Engineer: The target is a bacterial Dam-replacing domain protein: MLACEKTGRDSPSLRGWTVDVLNAVRRLGKSRFSLQELYESEEDLKALHPQNQNVRAKIRQQLQILRDLGLLDFISPGEYSVRN

The starting antibody Fv, numbered sequentially along each chain, is: VH: EVQLQESGPSLVKPSQTLSLTCSVTGDSITDDYWSWIRKFPGNKLEYMGYIILIDYTQYHPSLKSRISITRDTSKNQYYLQLNSVTTEDTATYYCARGPPAYWGQGTSVTVSS VL: DIVLTQSPATLSVTPGDSVSLSCRASQSVLNELHWYQQKSHESPRLLIKYISTLDSGIPSRFSGSGSGTDFTLSINSVETEDFGMYFCQQDASRLRTFGGGTKLEIK

Predicted structure:
Amino acid sequence: MLACEKTGRDSPSLRGWTVDVLNAVRRLGKSRFSLQELYESEEDLKALHPQNQNVRAKIRQQLQILRDLGLLDFISPGEYSVRN
Amino acid sequence: EVQLQESGPSLVKPSQTLSLTCSVTGDSITDDYWSWIRKFPGNKLEYMGYIILIDYTQYHPSLKSRISITRDTSKNQYYLQLNSVTTEDTATYYCARGPPAYWGQGTSVTVSS
Amino acid sequence: DIVLTQSPATLSVTPGDSVSLSCRASQSVLNELHWYQQKSHESPRLLIKYISTLDSGIPSRFSGSGSGTDFTLSINSVETEDFGMYFCQQDASRLRTFGGGTKLEIK
């Protein structure tokens, strides 16, 4: 993963939606997964983020962030591949 | 509920640095894309870049040598800095959450001597 | 870079007409295609996200369709408040790009 030009470092205290969604992806234990499979983690993510009103939309947004960070690829609509 | 408001100068001289602020209310800027987009005369849009978690940024290649996007999470603000402006940088500048983009009000910036 | 080509550049219609606006991508953007409307003196507004999902509060006379490289925004029975600029935008690559826009104007 490319370091941020401004800081050049990962934060040791990184917390929040992106880490929680990444962990949900890792819990699937698959190199390729569907959006519907990831939606099975919706209740767990609601528990971690009780103020969010649209968890599924947030999951889709966070998948885009993970793609841009180089951690997964979008294969086809609703289908993803984990990069290792 | 989430609102974005741009602020900064409306007139900048060539070779100076354009600095804009986006003030965000209604949500925290920690877990989303926070973007700058500009609209040139003639209705052409350019996606300038974004900042996300851990201050990771991506910039339009044509701007990479002179653009900086930063944020201050304690103020819930993020910033555009564009160095060495020319008249070709005259545009309406928008901050936006996303993509898909939810836009601020926009601020018109003219670069002229 | 992914180039989005919108056509026509200008579309002149009478209120009540139904219209379609085209956006074509130089390579596949999967379903990462969004549409915005910008009226005079206003900021752009998200109309449709991910090809066909209307954003909250957008009237049902707007719809989107297409796949891969060929996308359409349709307006069933244009109303006077619909005149303005329409832009497509792709989110399939790190470098996001916009189409050149279609101006919808009164005939």

Analyst: Every structure and outcome here comes from a prediction model, with nothing measured in a lab.

Engineer: What does VH L53V do? The leucine, in CDR-H2, rests against the target's T18.

Analyst: Predicted binding is stronger, so this becomes the best design so far. Valine keeps the T18 contact, and neighbouring VH I52 now reaches target I65. The shorter side chain may let the loop settle closer.

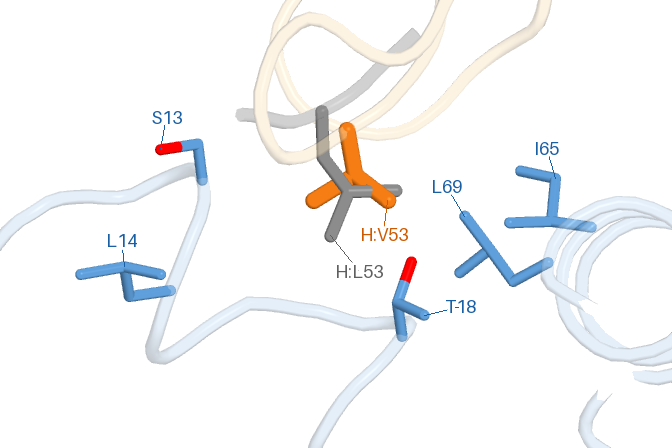
VH L53V near target T18 and I65, with the old side chain gray, the new one orange and target residues blue. In every panel, a dashed line is a polar contact in that particular model; the discussion ignores those that don't recur across predictions.

Engineer: And VL R94K? This CDR-L3 arginine lies against target D68 and hydrogen-bonds to its backbone.

Analyst: The mutant scores level with the best design so far and is not kept. Lysine makes both contacts, so either long, positive side chain seems to serve.

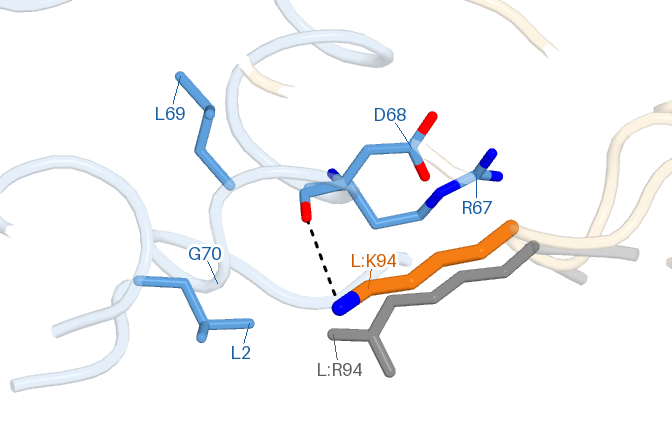
VL R94K near target R67, D68 and L69.

Engineer: What about VH D32G with VL N31D? The aspartate forms a salt bridge with target K58 and a hydrogen bond with Q61, while the asparagine touches target P77.

Analyst: Predicted binding hardly moves, and neither is adopted. Glycine gives up both bonds, but VH D31 takes over the bridge to K58. The new VL aspartate stays against P77 and pairs with target R60, so gains may offset losses.

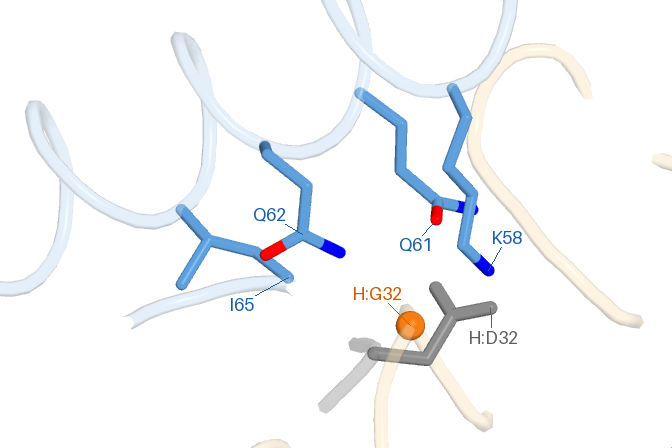
VH D32G near target K58, Q61 and Q62.

Engineer: How does VH Y56F fare? The tyrosine hydrogen-bonds to the backbone of target D68 and leans on L69.

Analyst: It scores about the same, so tyrosine stays. Phenylalanine loses the hydrogen bond but lies against both residues, suggesting that the hydroxyl is dispensable while the ring remains.

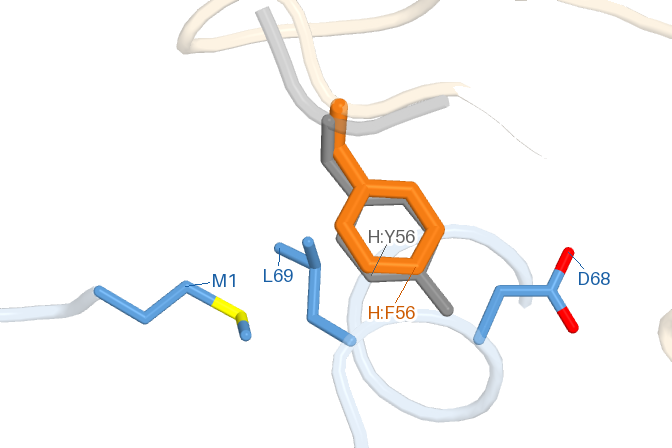
VH Y56F beside target D68 and L69.

Engineer: Suppose VH D32G comes with VH I54L. The aspartate bonds to target K58 and Q61, and the isoleucine only grazes target S13, L14 and L69.

Analyst: There is no real change in predicted binding, and the pair is set aside. Leucine meets target A3, S13 and L14, while glycine again loses the polar bonds. The extra packing could be compensating, or both effects could be small.

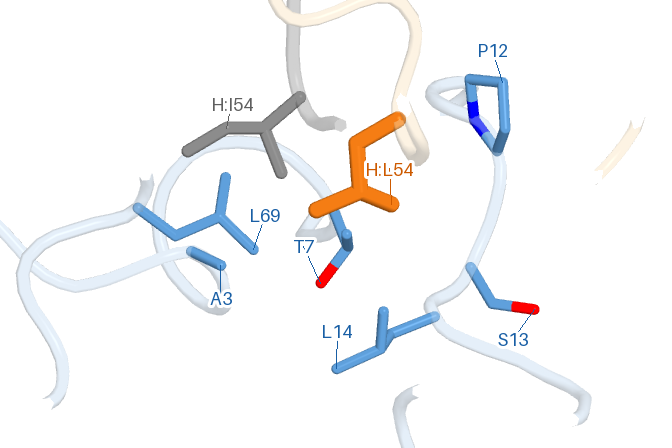
VH I54L near target A3, S13 and L14.

Engineer: What if VH D32T is paired with VH Y33K? Besides the aspartate's bonds, this changes a tyrosine that lies across target Q64, I65 and D68. It hydrogen-bonds to the backbone of the first two and to D68.

Analyst: That mutant is predicted to bind far more weakly and is dropped. Threonine makes only glancing contact. Lysine hydrogen-bonds to Q64 but loses the ring's packing and brings positive charge near target R67. Since other mutants cope without the aspartate, losing the tyrosine is the likelier cause, though it isn't tested alone.

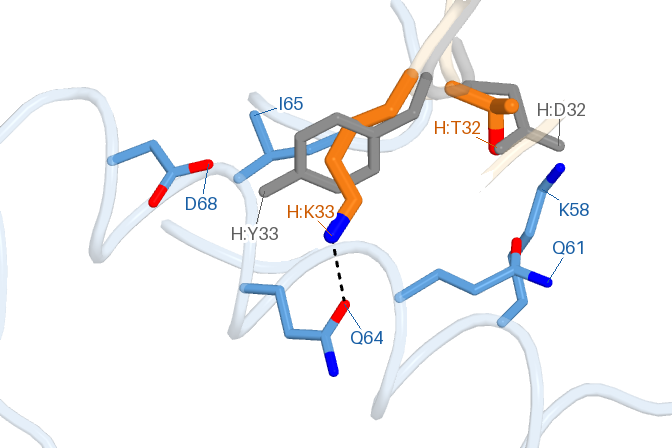
VH Y33K and VH D32T near target K58, Q61, Q64, I65 and D68.

Engineer: What happens with VH I54L plus VH P100E? The isoleucine skims the target around L14, and the CDR-H3 proline has no lasting contact.

Analyst: It scores above the best design so far and replaces it, so both mutations join VH L53V. Leucine only brushes target L14 and glutamate makes no consistent contact, although VL Y50 now meets target R60. These contacts don't explain the gain, and neither mutation can be credited alone.

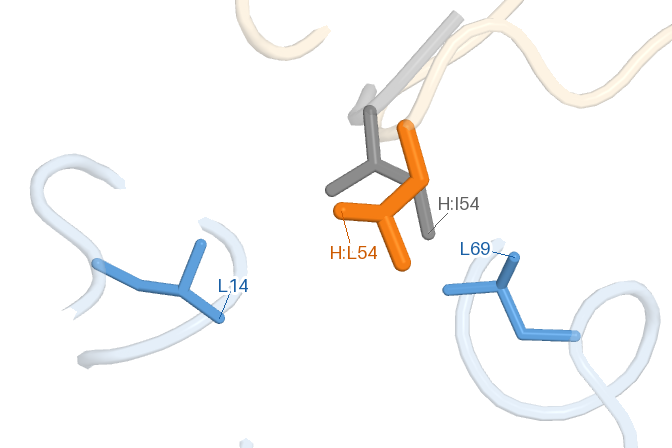
VH I54L near target L14 and L69.

Engineer: What does VL A92G change? The alanine's backbone hydrogen-bonds to target R67.

Analyst: Predicted binding is essentially unchanged, and alanine is retained. Glycine loses that bond, while VH L54 settles against target L14. The bond appears not to be essential.

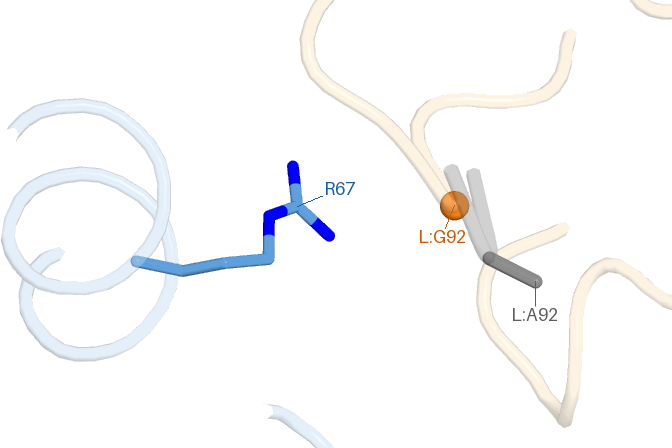
VL A92G beside target R67.

Engineer: And VL L30A, where the CDR-L1 leucine sits against target F74 and S76?

Analyst: Predicted binding is weaker, so leucine stays. Alanine has no stable contact with the target. A methyl group is probably too short to cover this strand and its hydrophobic phenylalanine.

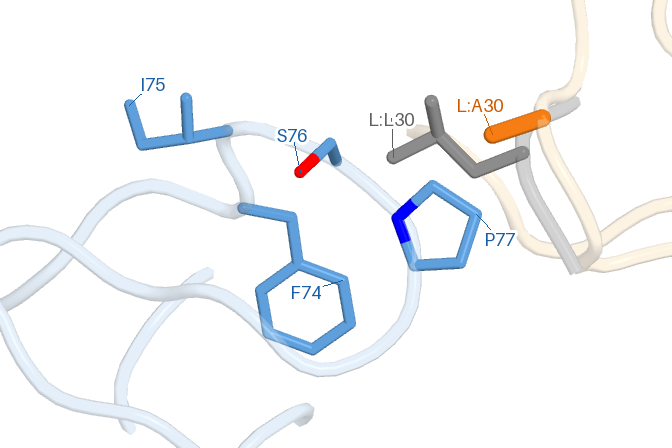
VL L30A near target F74, I75, S76 and P77.

Engineer: What about VH P99Q together with VL A92G? The proline touches target Q61, and the alanine has its backbone bond to target R67.

Analyst: The result is about even, and neither is carried forward. Glutamine hydrogen-bonds to target Q64, as VL R96 now does too, while glycine again lets go of R67. A polar contact may be a fair exchange for the proline's packing.

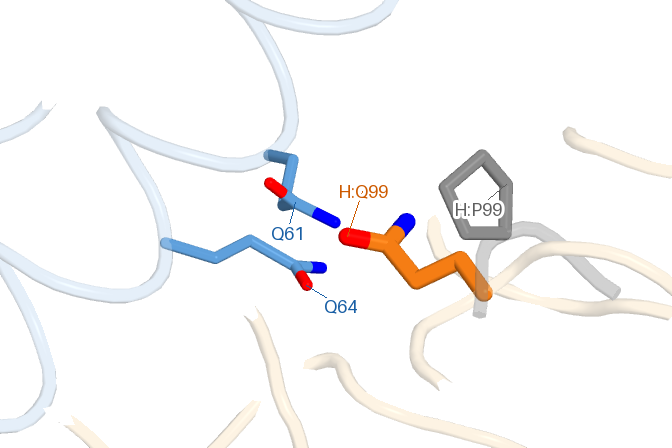
VH P99Q near target Q61 and Q64.

Engineer: How about VH I52L with VH P99A? The isoleucine nestles against target I65 and L69, and the proline against Q61.

Analyst: This one scores below the best design so far and is discarded. Leucine keeps both hydrophobic partners, but alanine loses Q61 and, unlike glutamine, offers nothing in return. VH D31 also shifts from target W17 towards T18, and VH D32 stops packing against Q61. Either the lost contact or the altered branching could be responsible.

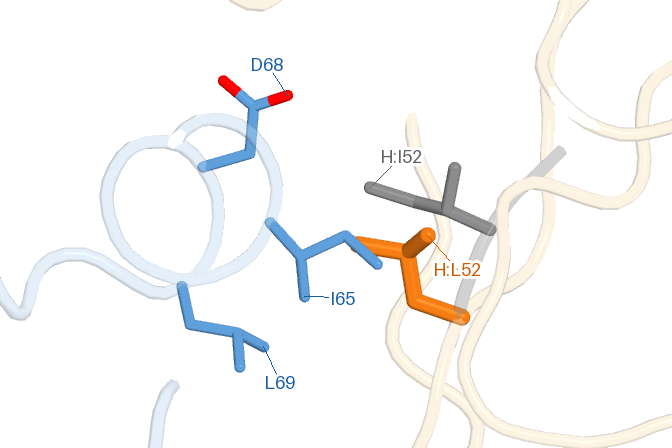
VH I52L near target I65, D68 and L69.

Engineer: Does VL K49R matter? This framework lysine just brushes target N54 and A57.

Analyst: Predicted binding stays much the same, so lysine remains. Arginine finds no regular partner, which fits a position on the fringe of the interface.

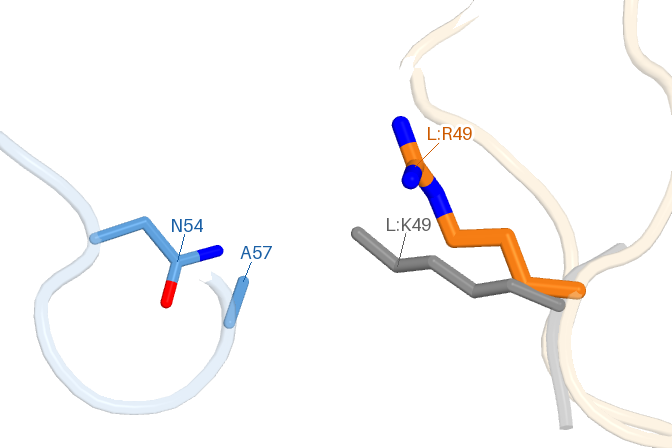
VL K49R near target N54 and A57.

Engineer: What comes of VH Y33S with VL R94H? The tyrosine spans target Q64, I65 and D68, and the arginine holds D68's backbone.

Analyst: The mutant is predicted to bind more weakly and isn't kept. Serine scarcely reaches I65, and histidine touches D68 without the hydrogen bond. VH D32 also loses target Q61. Both mutants lacking the tyrosine fall behind, which points to its importance, but histidine may share the blame.

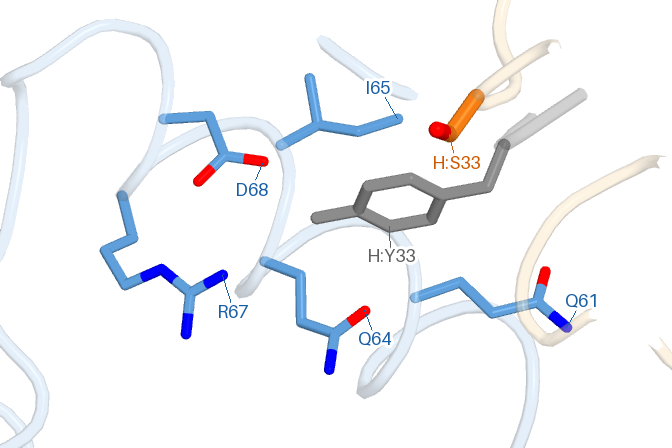
VH Y33S near target Q64, I65 and D68.

Engineer: And VH D32G with VL R94K? The aspartate engages target K58 and Q61, and the arginine engages target D68.

Analyst: They score on a par with the best design so far, which stands. Lysine touches D68, this time without the backbone bond. Glycine sheds the aspartate's bonds, and VH D31 again bridges to K58, losing its hydrogen bonds to target W17 and Q62. The neighbouring aspartates seem able to share the job of meeting K58.

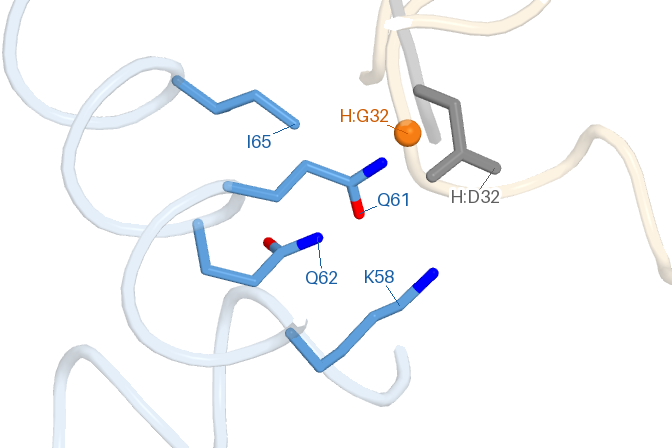
VH D32G near target K58, Q61, Q62 and I65.

Engineer: What does VL S93N do? The serine makes only slight contact with target R67 and D68.

Analyst: It leaves predicted binding about where it is, and serine stays. The asparagine's backbone hydrogen-bonds to R67, but that may add little where neighbouring residues already hold this arginine.

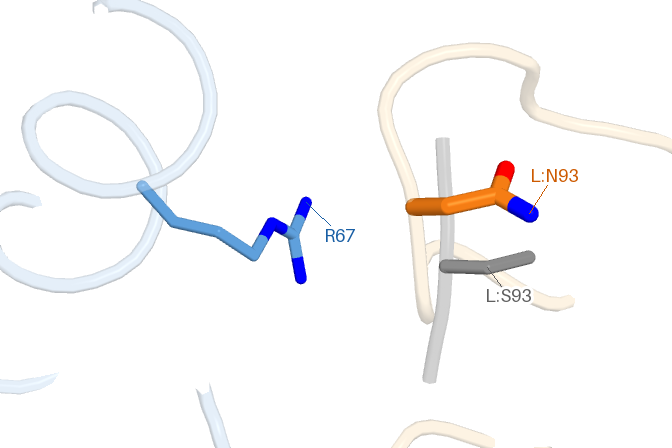
VL S93N beside target R67.

Engineer: How does VL E32W fare? The glutamate hydrogen-bonds to target Q64 and lies against F74.

Analyst: Predicted binding is much weaker, so glutamate is retained. Tryptophan touches both residues but loses the side-chain hydrogen bond, although the backbone of VL D91 gains one to Q64. VL L30 also comes off F74. The bulky ring probably disturbs nearby packing while removing a well-placed polar partner.

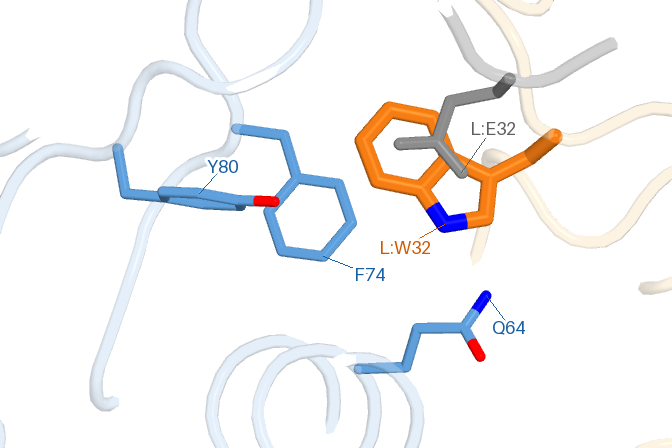
VL E32W near target Q64, F74 and Y80.

Engineer: What about VL A92D, at the alanine whose backbone bonds to target R67?

Analyst: It scores below the best design so far and is left out. The backbone bond survives and no salt bridge appears, so the contacts don't account for the drop. Since glycine is tolerated, the cost may lie in fitting a larger, charged group next to the acidic VL D91.

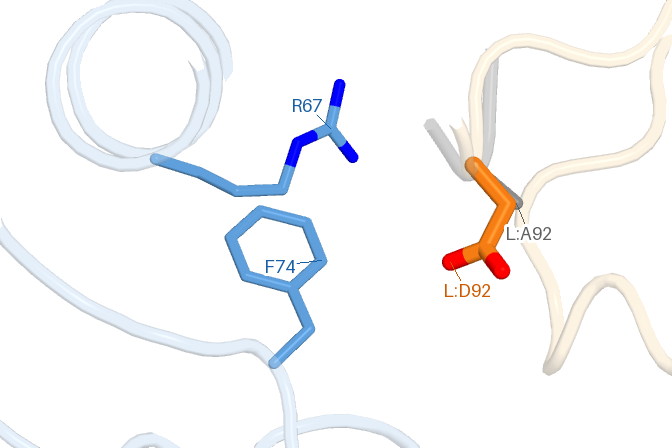
VL A92D near target R67 and F74.

Engineer: Which design comes out best overall?

Analyst: The one carrying VH L53V, I54L and P100E, with VL unchanged. It is predicted to bind far more tightly than the start, and its modelled interface is confident: VH: EVQLQESGPSLVKPSQTLSLTCSVTGDSITDDYWSWIRKFPGNKLEYMGYIIVLDYTQYHPSLKSRISITRDTSKNQYYLQLNSVTTEDTATYYCARGPEAYWGQGTSVTVSS VL: DIVLTQSPATLSVTPGDSVSLSCRASQSVLNELHWYQQKSHESPRLLIKYISTLDSGIPSRFSGSGSGTDFTLSINSVETEDFGMYFCQQDASRLRTFGGGTKLEIK

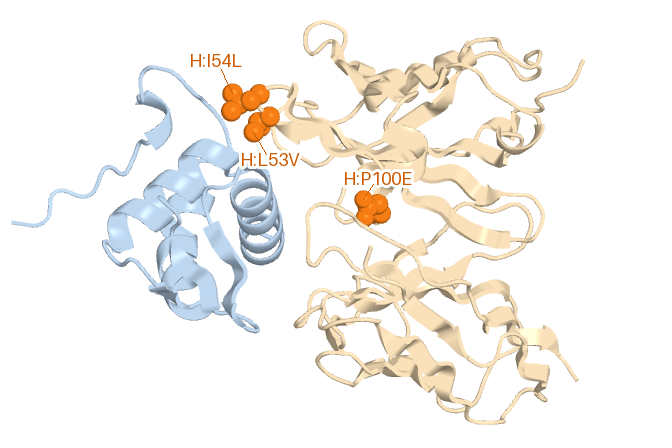
The whole final complex, with the target pale blue, the binder pale orange and side chains that differ from the start as orange spheres.

Engineer: So what does this target want from a binder?

Analyst: The predictions favor a close fit along the target helix carrying Q61, Q64, I65, R67 and D68, plus cover for target F74. The clearest single-mutation evidence supports VL E32, a hydrogen-bond acceptor for Q64, and VL L30, a hydrophobic side chain long enough to reach F74. Paired mutations support VH Y33, whose ring and polar groups engage several helix residues at once. VL D91 also bonds to Q64 and R67, though it is never varied.

In CDR-H2, the predictions favor valine over leucine at VH 53, against target T18. Nonpolar side chains at VH 52 and 56 cover target L69, and either tyrosine or phenylalanine suits VH 56. VH L54 and E100 are supported only as a pair.

There is more freedom elsewhere. An aspartate at VH 31 or 32 can meet target K58, VL 94 accepts arginine or lysine, and VH 99 takes proline or glutamine. The predictions argue against tryptophan at VL 32, shortening VL L30 and putting aspartate in place of a small, neutral residue at VL 92. Less directly, they also argue against replacing VH Y33 with lysine or serine, and against combining VH I52L with VH P99A.